Engineer: The target is a bacterial rubrerythrin diiron-binding domain-containing protein.

Target sequence: MRSFWKKFRETGRKDPDEGKGQYGVDYVGVSELMRFNRNLLEARKHERSGIDLYTRFLEEANDERGREMYRKLLEEERRHIRMVEEEIEEHKKQGCWS

Starting minibinder sequence: MTEEERFSRDLREALEEIVRIAGGEPANGAALRRLADSGEATASRVADLIIEGGLFDAFVAAFNRTRDPAIRHVLFSTLVAVMEKLQ

This is the structural model for those sequences.
């Protein structure tokens, strides 16, 4: 994960003359960053839906074995959404969130 | 000053900022920020002018060279708008 941001910063320091367009820039890098942002939004939406689902299961459960399973699933979904939100925040910090 | 005169001045200054940044020189991004703060119609108009003027490479170069996150955000948002028009 940190290697992606190192590579991205290194792209910004490339010699503009190295076989690229007018300023030696890589248009593919911008397109891929746009795709990454859209995927992060979709992933966040998916994780939110999972949280809602397991919260409902936990609220409706009438047995402790079921509740224990749903608590575990809910904790994992919360971990996943934290991972996605941290990446979104890093994009904002780097000025690449739009 | 009219709105059209203000837009033309801000655009000219923003393009000068882009050229400086793309060439590795400092710029404070004030004109870029004023254009970004002028709303969606202005952003769409700027994106059209970038396409018509063939300025995409210069904006990408500036985006890749500046270390200021606020300037990077304005440039990235502008590039996104351009790419969306080209789809």
């Amino acid at each position: 994960m940190r290697s992606f941001w190192k590579k991205f910063r290194e792209t910004g320091r490339k010699d503009p003359d190295e076989g690229k367009g007018q300023y030696g820039v890589d248009y593919v890098g911008v397109s891929e960053l746009m795709r990454f942002n859209r995927n992060l939004l979709e992933a966040r939406k998916h994780e939110r839906s999972g949280i809602d689902l397991y919260t409902r299961f936990l609220e409706e459960a009438n047995d402790e074995r079921g509740r224990e399973m749903y608590r575990k699933l809910l904790e994992e979904e919360r971990r996943h959404i934290r991972m996605v939100e941290e990446e979104i925040e890093e994009h904002k910090k780097q000025g690449c969130w739009s | 000053m009219t709105e059209e005169e203000r837009f033309s001045r801000d655009l000219r200054e923003a393009l000068e900022e882009i050229v400086r940044i793309a060439g590795g020189e400092p710029a404070n991004g004030a004109a870029l920020r004023r254009l970004a703060d002028s709303g969606e119609a202005t952003a769409s108009r700027v994106a059209d002018l970038i396409i018509e003027g063939g300025l995409f490479d210069a904006f990408v170069a500036a985006f890749n060279r500046t270390r200021d996150p606020a300037i990077r955000h304005v440039l990235f948002s502008t590039l996104v708008a351009v790419m969306e028009k080209l789809q």

Analyst: Every structure and binding outcome here comes from computation, with no experimental measurement behind it.

Engineer: What does F63L do in the binder's helix 4?

Analyst: It is predicted to be neutral. Phenylalanine rests against target F8 and C96, while the smaller leucine meets target V25 in a shifted pose. New contacts, including a hydrogen bond from binder N64 to the target V25 backbone, may compensate. The starting design remains the baseline.

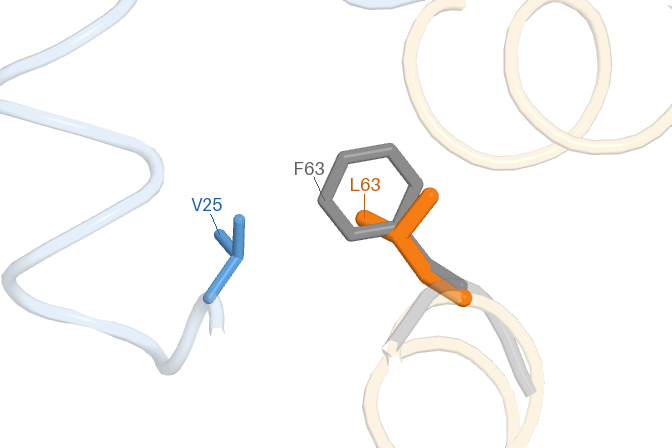
F63L is shown near target V25, with the old side chain gray, the new one orange and target residues blue. In every panel, a dashed line is a polar contact in that particular model; only those that persist from model to model count as bonds in the text.

Engineer: And F56W with R65H, in the same helix?

Analyst: The pair is also predicted to be neutral, so neither is kept. Tryptophan retains the contact with target Y27 and reaches V30, while histidine gives up arginine's contact with target P16. The effects could cancel, or both could be small.

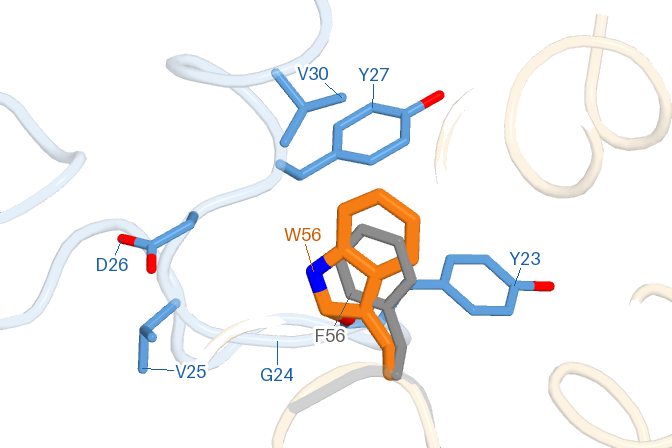
F56W is shown with target Y23 through Y27 and V30.

Engineer: How does R72F fare in helix 5?

Analyst: This mutant is predicted to bind far worse. Arginine hydrogen-bonds to the target Q94 backbone and lies against G95. Phenylalanine's side chain cannot donate that bond, a plausible cause, although the mutant has no reliable modelled arrangement to inspect.

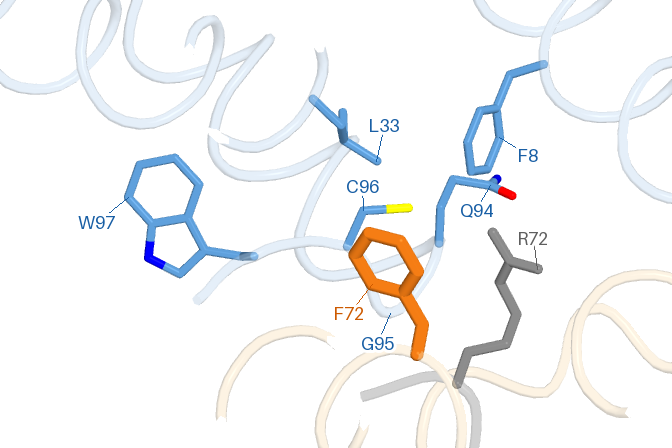
R72F is overlaid on the earlier pose near target F8, L33 and Q94 through W97.

Engineer: What about its neighbor, H73E?

Analyst: The substitution is predicted to be deleterious. Histidine sits against target G95, shares a backbone-to-backbone hydrogen bond with it, and also bonds to the target W97 backbone. A negative charge may suit this loop's carbonyls poorly, but the mutant's placement is uncertain.

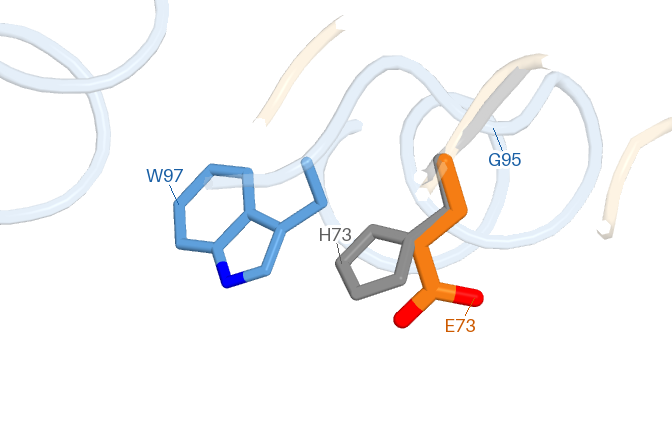
H73E is overlaid on the earlier pose beside target G95 and W97.

Engineer: A turn along the helix, what does S77N do?

Analyst: Predicted binding is about the same, and the baseline stands. Serine and asparagine both hydrogen-bond to target S98, so either small polar side chain seems to serve.

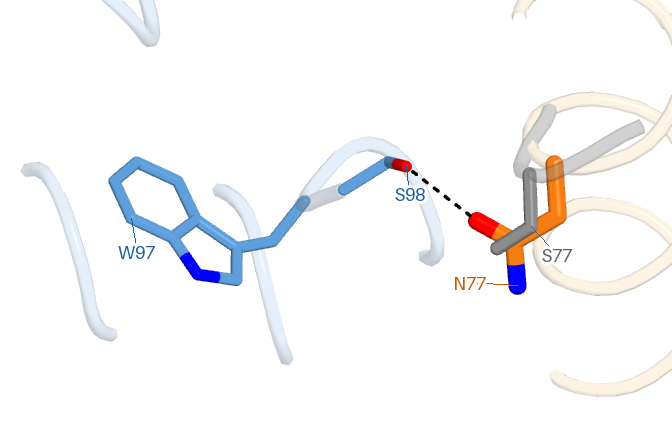
S77N is shown with target W97 and S98.

Engineer: And L79Y, also in helix 5?

Analyst: It is predicted to be neutral and is not kept. Leucine only grazes target V30. Tyrosine, in a different pose, contacts target W5, M34 and S98 and hydrogen-bonds to N37. A better-connected residue need not improve the interface as a whole.

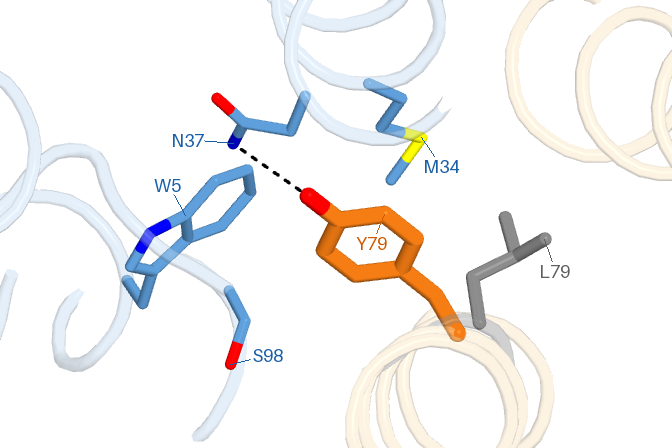
L79Y is shown in the new pose with target W5, M34, N37 and S98.

Engineer: Back in helix 4, what happens with F56L?

Analyst: This mutant is predicted to bind better and becomes the baseline. Leucine keeps phenylalanine's contact with target Y27, but the pose shifts. Binder P69, R72 and L79 gain contacts with target Q94, C96 and V30, respectively, while binder R72 leaves target G95 and binder S77 loses its bond to target S98. The smaller side chain may let the helices settle more favorably.

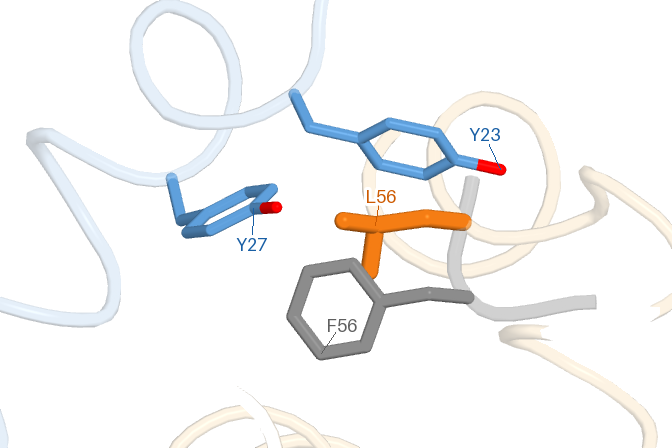
F56L is shown with target Y23 and Y27.

Engineer: What does H73F do on that baseline?

Analyst: Predicted binding is worse. Phenylalanine preserves both the backbone bond and the packing with target G95, but the pose moves. Binder R72 regains target G95, while binder F63 and R72 lose target C96 and binder P69 loses target Q94. Together with H73E, this suggests that histidine's compact polar ring suits the site.

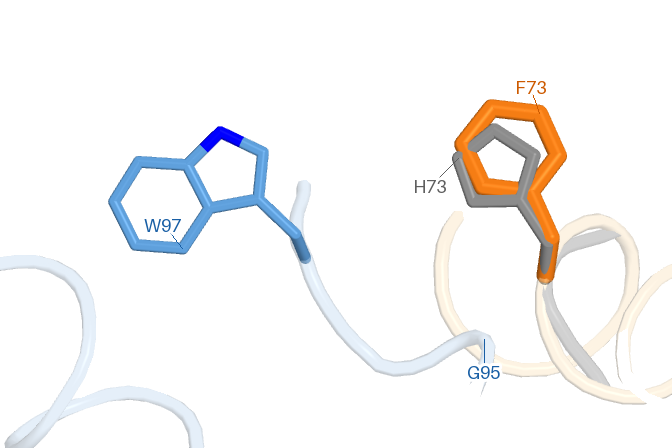
H73F is shown in the new pose with target G95 and W97.

Engineer: How about D57H with R72H?

Analyst: Together they are predicted to be strongly deleterious, with no dependable placement on the target. In the baseline, binder D57 in helix 4 touches target G21, and binder R72 bonds to the target Q94 backbone. Histidine may be too short to replace arginine, but the two effects cannot be separated.

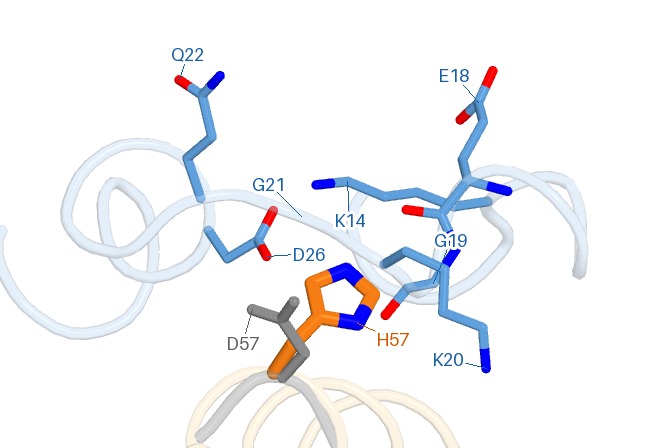
D57H is overlaid on the earlier pose near target K14, E18 through Q22, and D26.

Engineer: And R72V alone?

Analyst: It is predicted to bind far worse, and its pose is unresolved. Valine removes a positive charge near target R9, but cannot reproduce arginine's bond to the target Q94 backbone and may not reach C96. Length and hydrogen bonding apparently outweigh any relief from repulsion.

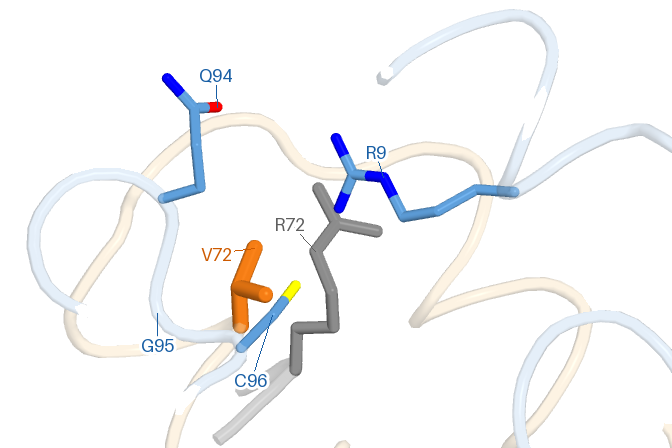
R72V is shown with target R9, Q94, G95 and C96.

Engineer: What comes of I50R with F76R?

Analyst: A large loss of binding is predicted, leaving no trustworthy pose. Binder I50 in helix 3 has no consistent target contact, whereas F76 in helix 5 nestles among target V30, L33, M34 and C96 through S98. A charge probably fits that largely nonpolar patch badly, though I50R might also disturb the binder's fold.

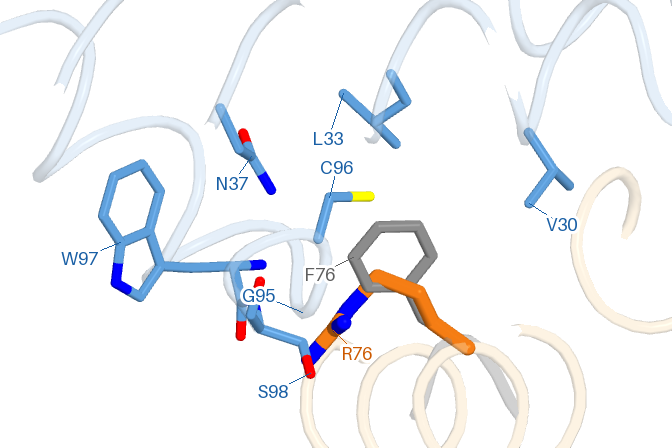
F76R is overlaid on the earlier pose near target V30, L33, N37 and G95 through S98.

Engineer: What about R72I with F76V?

Analyst: This mutant is also predicted to bind far worse and cannot be placed reliably. It removes both the side chain that bonds to target Q94 and the ring lying between the target's helix and terminal loop. Given the other results at binder position 72, R72I could explain the loss alone, so valine's cost is unknown.

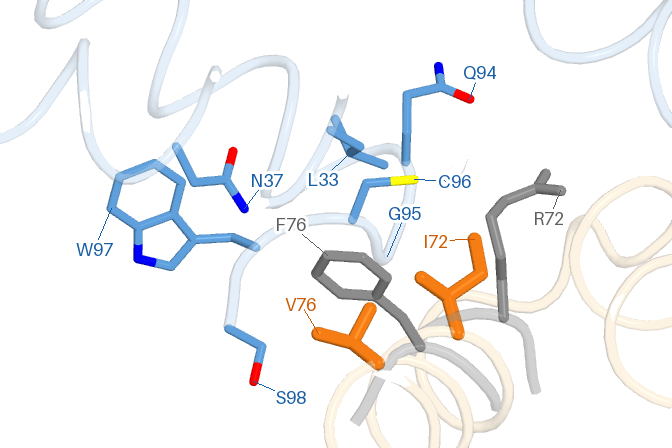
R72I and F76V are overlaid on the earlier pose near target L33, N37 and Q94 through S98.

Engineer: How does L79I compare with the baseline?

Analyst: It is predicted to be beneficial and joins F56L in the baseline. Isoleucine actually touches target V30 less than leucine does. As the pose shifts, binder L15 and L55 meet target W5, and the binder G53 backbone bonds to target R9, while binder P69 and R72 lose their packing with target Q94 and C96. The benefit may come from repositioning around a side chain that branches nearer the backbone.

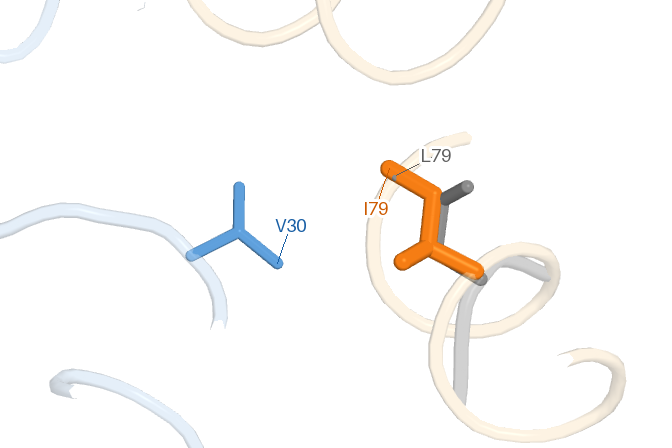
L79I is shown in the new pose beside target V30.

Engineer: What does F76L do?

Analyst: It is predicted to be neutral, so phenylalanine stays. Leucine holds on to target L33, C96 and S98 but loses M34 and W97. A fairly large hydrophobic side chain seems sufficient here, even without a ring.

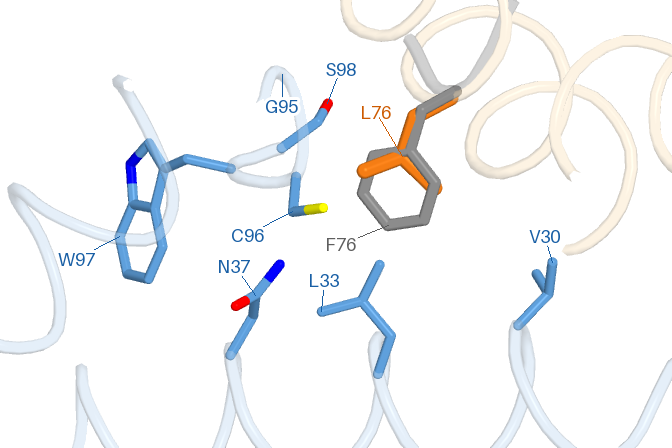
F76L is shown with target V30, L33, N37 and G95 through S98.

Engineer: And N64M in helix 4?

Analyst: Predicted binding hardly changes, and the baseline holds. Asparagine skims target V25 and V30, and methionine similarly brushes V25 and D26. Contacts appear elsewhere, including binder A22 with target Y23, without an evident advantage.

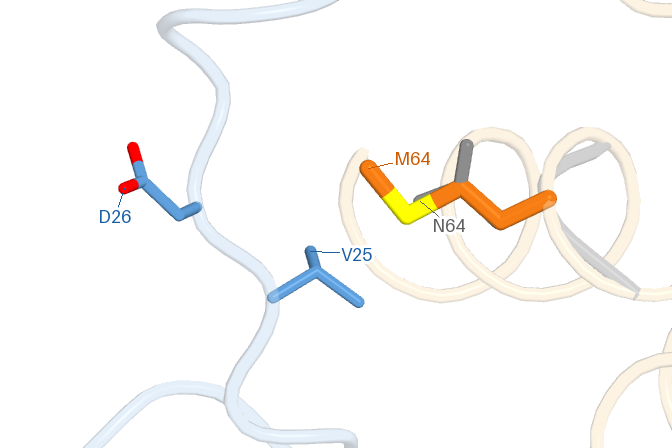
N64M is shown in the new pose with target V25 and D26.

Engineer: What about L49V in helix 3?

Analyst: The prediction is neutral, so it is not carried forward. Leucine has no lasting target contact, while valine meets target W5. That small nonpolar contact apparently adds little.

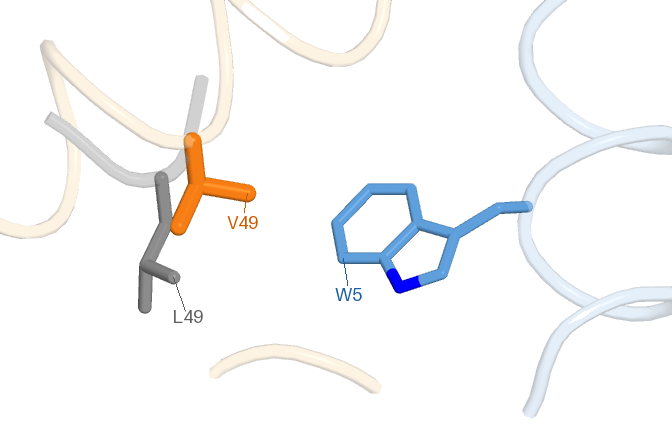
L49V is shown beside target W5.

Engineer: How does V60Y fare in helix 4?

Analyst: It is predicted to be strongly deleterious. Tyrosine makes fuller contact with target V30 than valine does, and binder F76 gains target V30 while losing M34. These contacts do not explain so large a loss, though the bulky ring may be hard to accommodate.

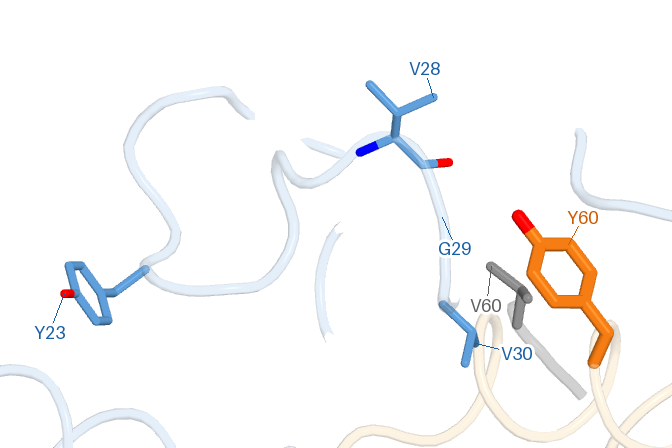
V60Y is shown with target Y23, V28, G29 and V30.

Engineer: What happens with E16P and M83A together?

Analyst: The mutant is predicted to bind better, and both substitutions enter the baseline. In helix 1, glutamate grazes target F8, whereas proline makes no persistent contact. In helix 5, alanine keeps methionine's contact with target M34 but loses V30. The pose shifts, and binder G53 loses its bond to target R9. Less bulk might ease the fit, but the contacts offer no clear explanation, and neither substitution can be credited alone.

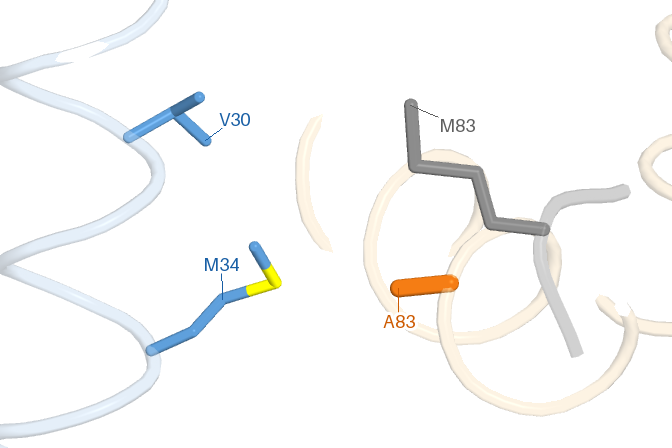
M83A is shown with target V30 and M34.

Engineer: And E25P with F63Y?

Analyst: That pair is predicted to bind worse. Binder position 25, in a loop, has no stable target contact either way. Binder F63 lies against target V30, L33 and C96, but tyrosine keeps only V30 in a shifted pose, where binder A83 meets target F4. The hydroxyl may suit the nonpolar patch poorly, although proline could also alter the binder's loop.

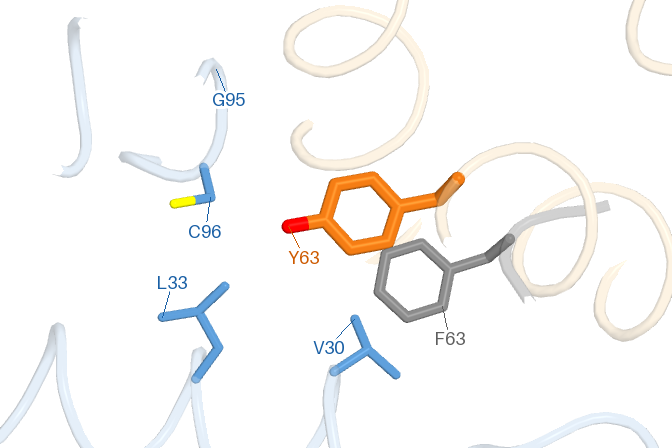
F63Y is shown in the new pose with target V30, L33, G95 and C96.

Engineer: Which design ranks best overall?

Analyst: The one carrying E16P, F56L, L79I and M83A. It is predicted to bind far better than the start, and its interface is modelled with confidence.

Final sequence: MTEEERFSRDLREALPEIVRIAGGEPANGAALRRLADSGEATASRVADLIIEGGLLDAFVAAFNRTRDPAIRHVLFSTIVAVAEKLQ

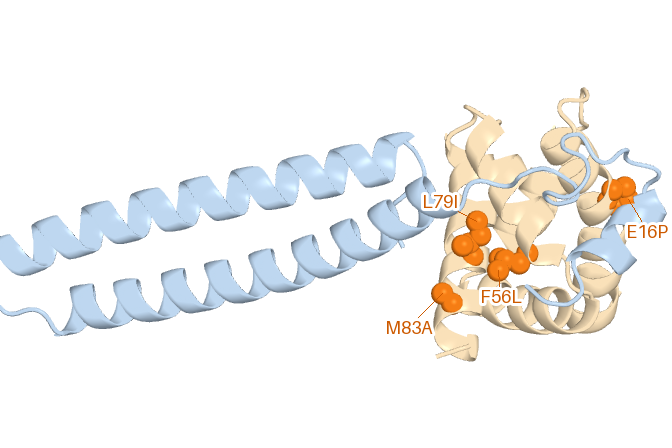
The whole final complex shows the target in pale blue and the binder in pale orange, with side chains that differ from the start as orange spheres.

Engineer: What does this target want from a binder?

Analyst: The predictions favor a hydrophobic face on binder helices 4 and 5, bordered by hydrogen bonds. At its center, binder F63 and F76 cover target V30, L33 and C96, with F76 also reaching target M34, W97 and S98. Leucine is tolerated at either position in the backgrounds tested. Around them, modest nonpolar side chains fit: binder L56 against target Y27, binder V60 and I79 against target V30, and binder V80 and A83 against target M34.

At the target's terminal loop, the predictions favor binder R72, whose long side chain bonds to the target Q94 backbone, and binder H73, which lies against target G95. At the other edge, binder D57 and N64 hydrogen-bond to target Y27 and the D26 backbone, although N64 appears replaceable.

They argue against replacing binder R72 or H73 and against tyrosine at position 60. Arginine at 76 and tyrosine at 63 also look unfavorable, though each appears only in a double mutant. Added bulk at 56 or 79 brings extra contacts without better predicted binding, so the fit of the whole face seems to matter more than the reach of one side chain.